Engineer: The target is the bacterial antitoxin HicB: MDYQYPAQLTKLDNGSVMAEFRDVPEALTHGADEENALTWARDALLVALSGYMDDRRPIPPPTKPKRGEPVVEVPPLQAMKLAIYQAMLEQQVTQATLGEQMGIDGRQVRRILDLDHNTRIDHLLRALDVLGKRISVAISNAA

The starting binder is a nanobody: DVQLQASGGGSVQAGGSLRLSCVASQNISSFRIMGWYRQVPGSQRERVALIGSHVSKYAGSVEGRFTISRDNAKNSIYLQMNNLKPEDSAVYYCRALSRHGYWGQGTQVTVSS

Predicted complex (target, then binder):
């Protein structure tokens, strides 16, 4: 699953810009201009996705960008955490069970699933491995 | 630990108005998004209104009738509900999102024909 969400920007009467995501409605913010609004939109997106995880809801899949829609990417570390969460939800694996299978306590499992915690990549890879998931890394030219 | 206290529910005839309040136990300027949700027994909670620092968004079914607002000095958000309809009857919950999501306890709204 690719965690890249198209954003919708709307110029407001006071000259500021609202940013929202049709795929993640809770991710709502604003900025002084388009660039500023998009900067805040990534944080708003991560906060909103944390709410889905807290509610034990599926992560909304992104739709294809329409013409002119900028795309906001979830950073790789957080994308791996979302993937771990989604795999747990699909496989009905509890936090207790994941901790047991990894040999770690519940506090460490909560950190793996915390989008704000800077978890080591080897811990995230181990969690994915336990859940029967593999990642591949592709490097492309910047646009 | 964040606590959210929702109040202001009650019974009203169709066409009437109610104002819901949600008071947070700490400074609400730290929350990225706050909002109101509602739930009818047997259904999932549905989003009614969201508010950021200076922007708001509404479900289509309530747009033009409901107004969400915030007062950082009182650590509160509000939902002004006008022209209420029987289908607006539900338990209303406030929610706050920062690094974690928090729910208030519900307040019942009942709209009679």
């Amino acid at each position: 699953m690719d965690y890249q969400y198209p954003a919708q920007l709307t110029k407001l009467d006071n000259g500021s810009v609202m940013a929202e995501f049709r795929d993640v409605p809770e991710a709502l913010t604003h900025g002084a201009d388009e660039e500023n609004a998009l900067t805040w939109a990534r944080d708003a997106l991560l906060v909103a996705l944390s709410g889905y995880m807290d509610d034990r809801r599926p992560i909304p899949p992104p739709t294809k960008p329409k013409r002119g829609e900028p795309v906001v990417e979830v950073p790789p570390l957080q994308a791996m955490k979302l993937a771990i969460y989604q795999a747990m939800l699909e496989q009905q694996v509890t936090q207790a069970t994941l901790g047991e299978q990894m040999g770690i306590d519940g506090r460490q499992v909560r950190r793996i699933l915390d989008l704000d915690h800077n978890t080591r990549i080897d811990h995230l890879l181990r969690a994915l491995d336990v859940l029967g998931k593999r990642i591949s890394v592709a490097i492309s030219n910047a646009a | 630990d964040v606590q959210l206290q929702a109040s202001g529910g009650g019974s009203v005839q169709a066409g009437g108005s109610l104002r819901l309040s949600c008071v947070a136990s700490q400074n609400i300027s730290s929350f990225r998004i706050m909002g109101w949700y509602r739930q009818v027994p047997g259904s999932q909670r549905e989003r009614v209104a969201l508010i950021g620092s200076h922007v708001s968004k509404y479900a289509g079914s309530v747009e033009g009738r409901f107004t969400i607002s915030r007062d950082n000095a009182k650590n509160s958000i509000y939902l002004q509900m006008n022209n209420l309809k029987p289908e607006d009857s539900a338990v209303y919950y406030c929610r706050a999102l920062s690094r974690h999501g928090y729910w208030g306890q519900g307040t019942q709204v009942t709209v009679s024909s």

How does it sit?

Analyst: The structures and every change in binding described here come from a computer model, with nothing measured. Residues are numbered sequentially along each chain, without an antibody numbering scheme.

In CDR1, Arg32 forms a salt bridge with the target's Asp43, and Ile33 rests on the target's Leu28. CDR2 lies along the target's strands, with Lys57 paired to its Glu20. In CDR3, Arg95 and Arg99 pair with the target's Asp55 and Asp116. Framework Arg47 reaches the target's Glu26. This design is the first baseline.

Engineer: What happens on changing the binder's valine 55 to tyrosine, in CDR2?

Analyst: That mutant is predicted to bind far more weakly. Valine nestles against the target's Met18, Leu28, Thr29 and His30, whereas with tyrosine the model finds no reliable pose. The ring is probably too large for that spot.

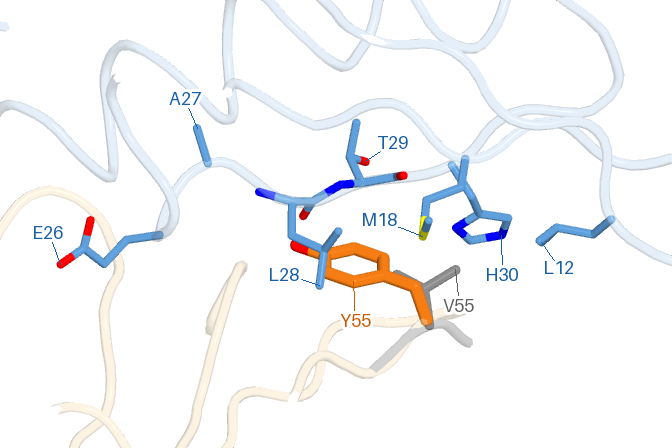
Valine 55 to tyrosine, overlaid on the baseline pose near the target's Met18, Leu28, Thr29 and His30, with the old side chain gray, the new one orange and the target blue. Only one of the repeated predictions is pictured each time, with dashes for its possible hydrogen bonds; the discussion ignores those that don't recur across predictions.

Engineer: And isoleucine 33 to leucine, in CDR1?

Analyst: It is computed to be strongly unfavorable. The contact with the target's Leu28 gives way to an uncertain pose. The two side chains are equal in size, so the position of the branch may matter.

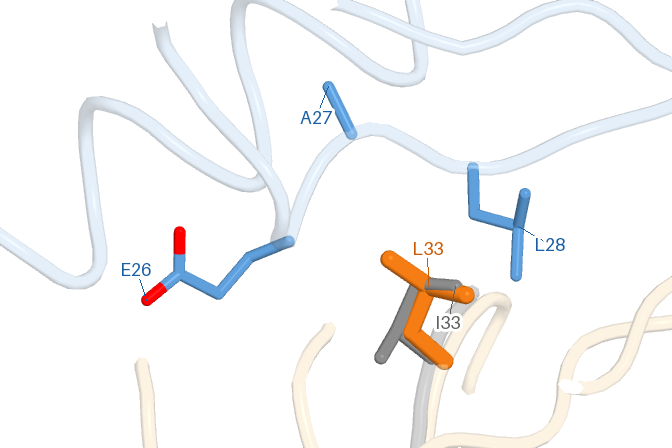
Isoleucine 33 to leucine, overlaid on the baseline pose beside the target's Glu26, Ala27 and Leu28.

Engineer: What about its neighbor, arginine 32 to asparagine?

Analyst: The mutant is much less likely to bind, by the model. Besides pairing with the target's Asp43, arginine hydrogen-bonds to the backbone of Trp40 and lies against Trp40 and Val47. Asparagine yields no dependable pose, plausibly because it lacks both the reach and the charge.

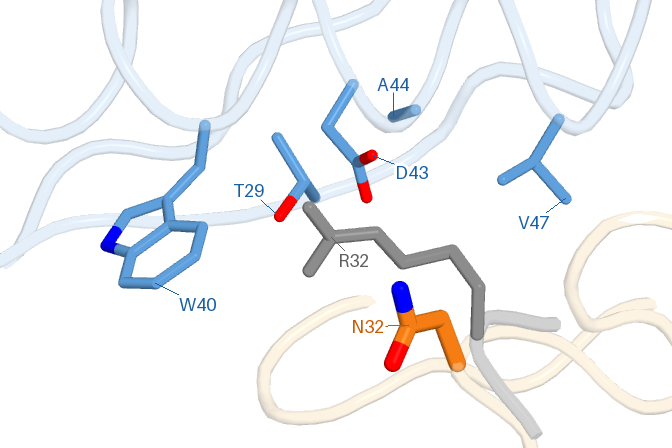
Arginine 32 to asparagine, overlaid on the baseline pose by the target's Trp40, Asp43 and Val47.

Engineer: How does serine 53 to glycine fare, in CDR2?

Analyst: It is predicted to bind far more tightly, and becomes the baseline. Serine only grazes the target's His30, and glycine only grazes His30 and Leu28, so the local contacts explain little. Elsewhere, the binder's Ile33 leaves Leu28 for the target's helical Ala44, Val47 and Ala48. Glycine's backbone freedom may let the loops settle differently.

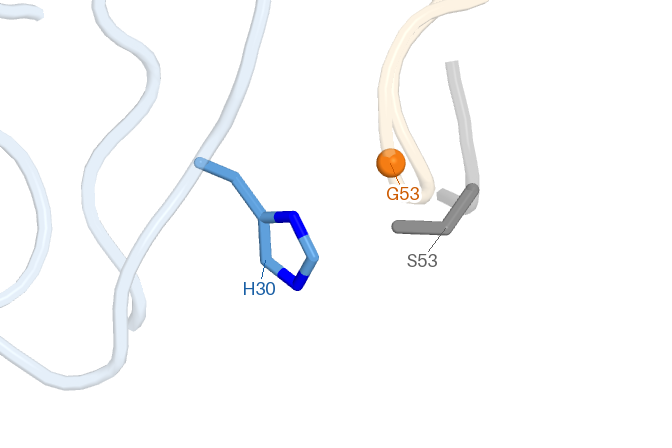
Serine 53 to glycine, next to the target's His30.

Engineer: Suppose we combine valine 55 to isoleucine with glycine 101 to aspartate, in CDR3.

Analyst: The pair is computed to be very unfavorable. Valine sits on the target's strands and the glycine backbone hydrogen-bonds to the target's Asp54, but the mutant has no trustworthy pose. Isoleucine could crowd the strands, or aspartate could repel Asp54; the effects can't be separated.

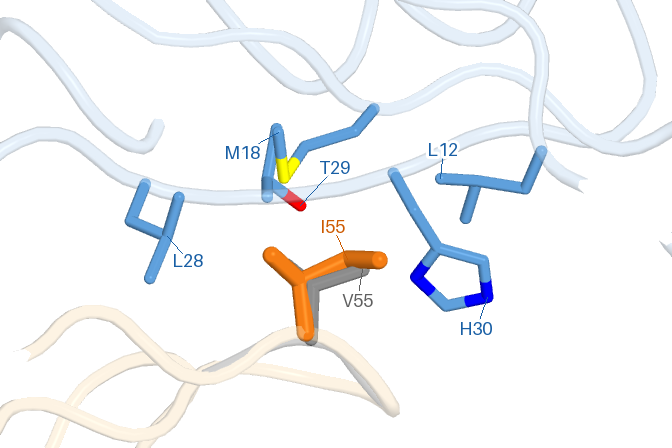
Valine 55 to isoleucine, overlaid on the baseline pose near the target's Met18, Leu28, Thr29 and His30.

Engineer: What does histidine 100 to asparagine do in CDR3?

Analyst: It makes binding much less likely, by the model. Histidine just brushes the target's Asp54 and Asp114, and asparagine only Asp54. Farther off, the binder's Arg32 gives up its Asp43 salt bridge and its contacts with Ala44 and Val47 for a hydrogen bond to the target's Thr29, while the binder's Leu97 meets Glu26. The cost may lie in that rearrangement.

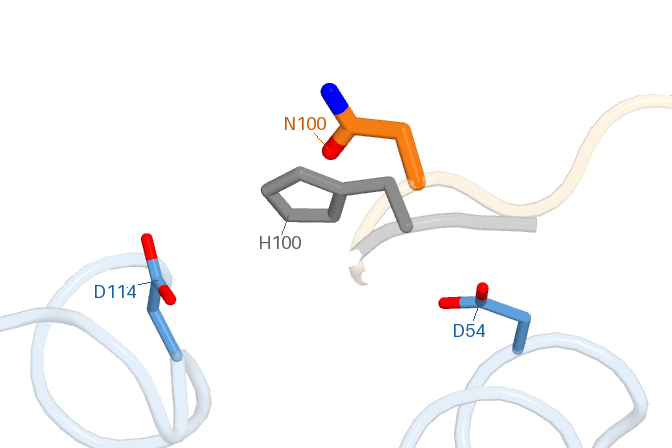
Histidine 100 to asparagine, near the target's Asp54 and Asp114.

Engineer: And glycine 52 to serine, in CDR2?

Analyst: This mutant is predicted to bind more tightly, so it is the new baseline. Glycine hardly reaches the target's Leu28 and Thr29, while serine rests on Leu28 and hydrogen-bonds to its backbone. A small hydroxyl seems well suited to this strand. The binder's Trp103 also gains contact with the target's Asp55, although Ile33 loses the target's Ala48 and His54 loses a backbone hydrogen bond to the target's His30.

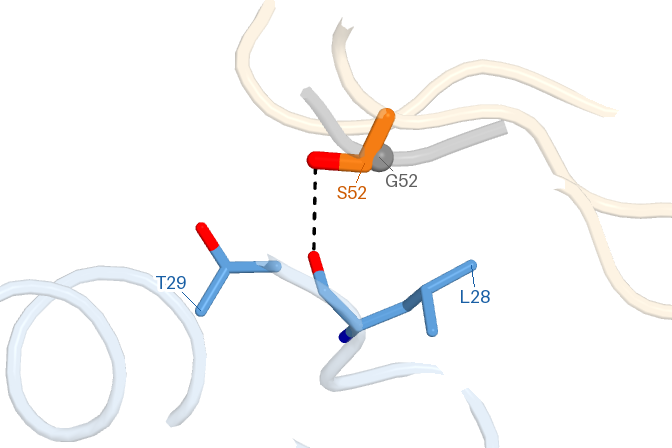
Glycine 52 to serine, beside the target's Leu28 and Thr29.

Engineer: What about arginine 32 to histidine together with glycine 53 to serine?

Analyst: Together they are computed to be highly unfavorable. Histidine keeps the target's Val47, but loses Trp40 and Ala44 and trades the Asp43 salt bridge for a hydrogen bond. Serine, like glycine, scarcely contacts the target's His30. The binder's Lys57 lets go of Pro25 and Leu28, while its Ile33 and Leu97 pick up Glu26 and Val47. Either mutation could be responsible, since one removes an arginine and the other undoes an earlier gain.

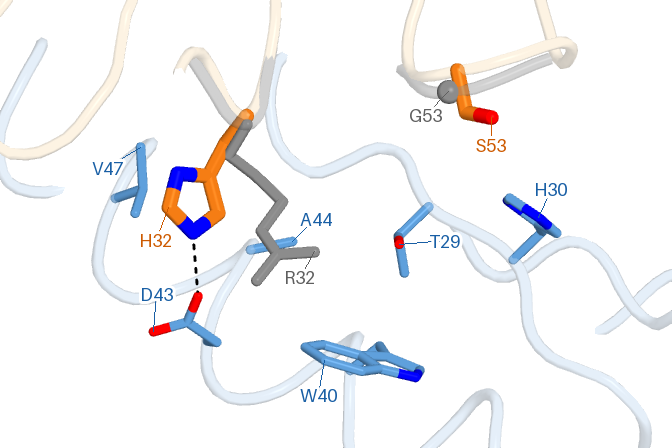
Arginine 32 to histidine and glycine 53 to serine, with the target's His30, Trp40, Asp43 and Val47.

Engineer: In CDR3, how about arginine 99 to tyrosine plus glycine 101 to serine?

Analyst: That mutant is more likely to bind, by the model, and both mutations enter the baseline. Arginine at this stage only leans on the target's Asp116. Tyrosine keeps that contact, spreads over the hydrophobic Leu46, Val47 and Leu115, and hydrogen-bonds to Asp43. Serine retains the backbone bond to the target's Asp54 and adds a side-chain hydrogen bond and closer contact there. The binder's Trp103 loses its hold on Asp55. Both new residues look useful, but neither can take the credit alone.

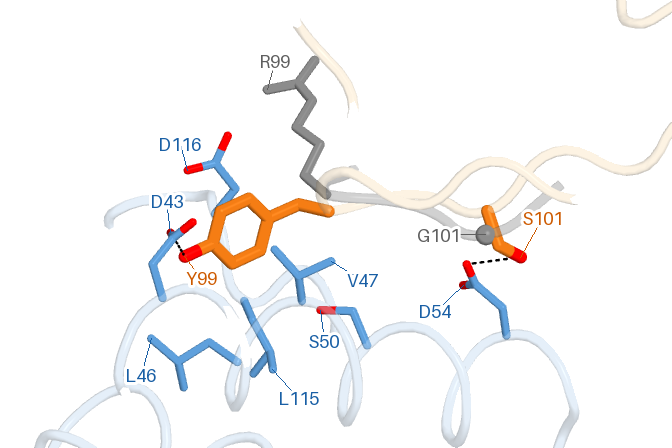
Arginine 99 to tyrosine and glycine 101 to serine, among the target's Asp43, Leu46, Val47, Asp54, Leu115 and Asp116.

Engineer: What if we take leucine 50 to glycine, in CDR2, and tyrosine 99 to phenylalanine?

Analyst: The result is predicted to bind more weakly. Leucine lies against the target's Glu26, whereas glycine merely skims Leu28, and the binder's Arg47 loses its Glu26 salt bridge. Phenylalanine covers the same patch as tyrosine and gains a backbone hydrogen bond to the target's Ser50, but has no hydroxyl for Asp43. The loss could come from either site.

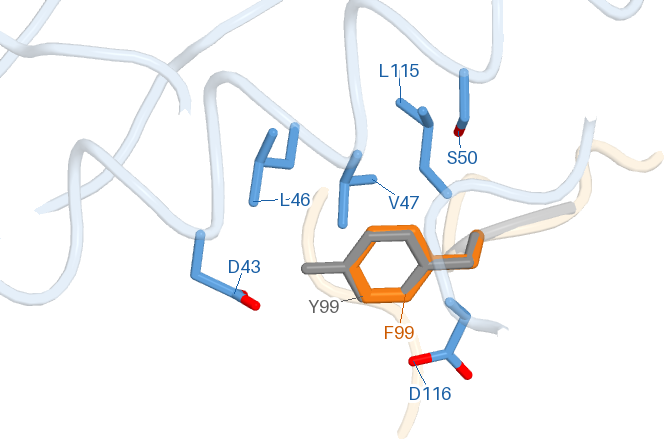
Tyrosine 99 to phenylalanine, with the target's Asp43, Leu46, Val47, Ser50 and Leu115.

Engineer: And serine 52 to phenylalanine?

Analyst: It is computed to be sharply unfavorable. The hydrogen bond to the target's Leu28 backbone disappears, and the ring lies on Met18 and His30 instead. The binder's Leu50 and Val55 lose Glu26 and Thr29, though its Ile33 regains Leu28. The bulk appears to displace CDR2.

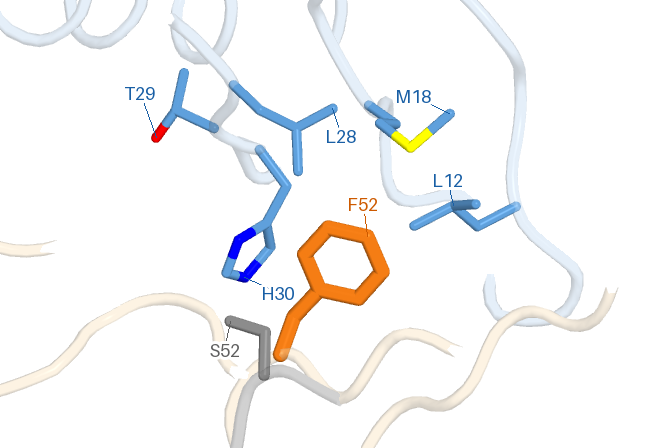
Serine 52 to phenylalanine, with the baseline overlaid on the mutant's pose near the target's Met18, Leu28 and His30.

Engineer: How does tyrosine 99 to serine come out?

Analyst: Binding is less likely, by the model. Serine touches only the target's Asp116, giving up Leu46, Val47, Leu115 and the bond to Asp43. A hydroxyl seems insufficient here without the ring that extends it and covers the hydrophobic patch.

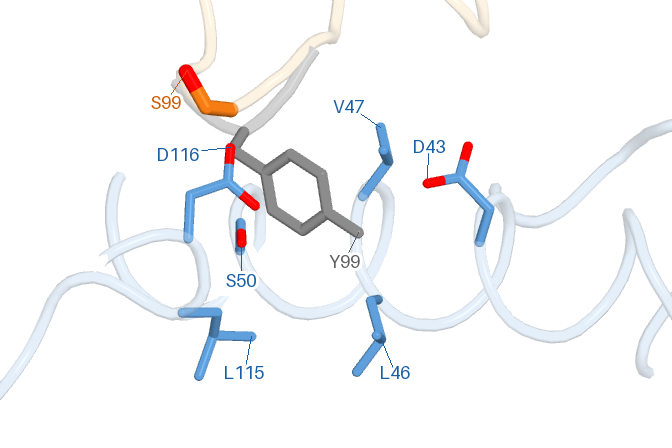
Tyrosine 99 to serine, by the target's Asp43, Leu46, Val47, Leu115 and Asp116.

Engineer: What about serine 56 to isoleucine, in CDR2?

Analyst: The mutant is predicted to bind much more weakly. Serine has only a glancing contact with the target's Leu28, and isoleucine has no lasting one. Yet the binder's Leu50, Val55 and Lys57 lose their contacts with Glu26, Thr29 and the Pro25 backbone, respectively. That suggests an indirect effect on the shape of CDR2.

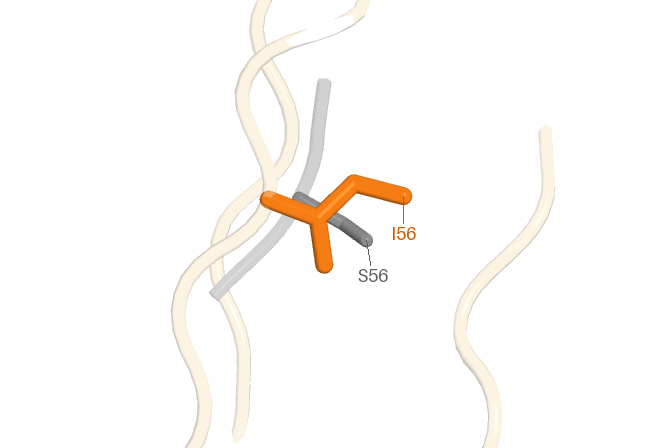
Serine 56 to isoleucine, with the baseline overlaid on the mutant's pose and no target residue near enough to draw.

Engineer: And serine 52 to tyrosine?

Analyst: That is computed to be heavily unfavorable. Serine's snug bond to the target's Leu28 gives way to a pose the model can't settle. As with phenylalanine, size is the likely problem, and a hydroxyl on the ring doesn't rescue it.

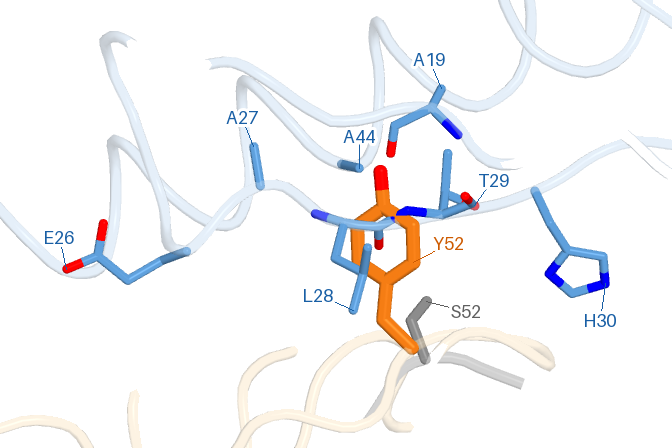
Serine 52 to tyrosine, overlaid on the baseline pose among the target's Ala27, Leu28, Thr29 and His30.

Engineer: What does arginine 32 to tyrosine do?

Analyst: It is predicted to bind more weakly. Tyrosine touches the target's Asp43 and Val47, but loses the salt bridge and the contacts with Trp40 and Ala44. The binder's Tyr99 also loses its bond to Asp43, and Val55 slips off Thr29. With the asparagine and histidine mutants, this suggests that the site prefers a long, positively charged side chain.

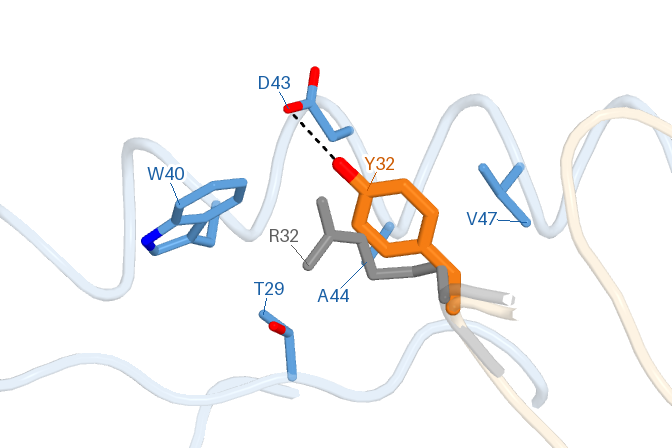
Arginine 32 to tyrosine, against the target's Trp40, Asp43, Ala44 and Val47.

Engineer: Which design is best overall?

Analyst: The baseline carrying glycine 52 to serine, serine 53 to glycine, arginine 99 to tyrosine and glycine 101 to serine. It is predicted to bind far more tightly than the start, and the model is confident in its interface.

Its sequence is: DVQLQASGGGSVQAGGSLRLSCVASQNISSFRIMGWYRQVPGSQRERVALISGHVSKYAGSVEGRFTISRDNAKNSIYLQMNNLKPEDSAVYYCRALSYHSYWGQGTQVTVSS

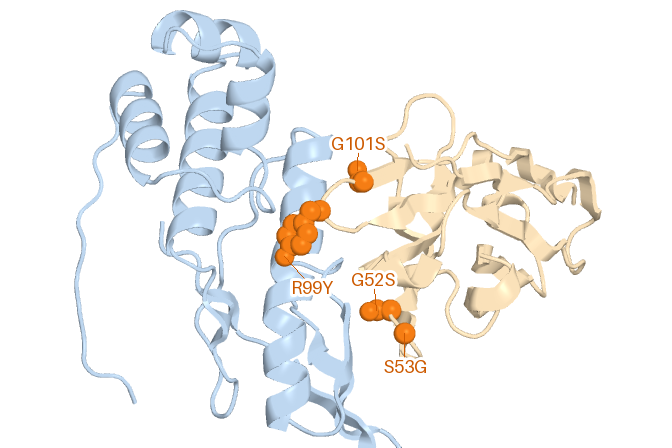
The whole final complex, with the target pale blue, the binder pale orange and the side chains that differ from the start as orange spheres.

Engineer: So what does this target want from a binder?

Analyst: The predictions favor positive side chains facing its acidic residues: the binder's Arg32 at Asp43, Arg47 at Glu26, Lys57 at Glu20 and Arg95 at Asp55, though only Arg32 is probed by mutation. Along the target's strands they favor a compact CDR2, with Ser52 bonding to the Leu28 backbone, glycine at 53 and valine at 55. In CDR3 they favor an aromatic ring at 99 over the target's Leu46, Val47 and Leu115, with tyrosine also reaching Asp43, alongside a small hydrogen-bonding residue at 101 for Asp54.

They disfavor rings at binder positions 52 and 55, replacing Arg32 and shrinking Tyr99. They also argue for keeping Ile33, Ser56 and His100, where even a similar side chain or a change at the fringe of the interface carries a large predicted cost.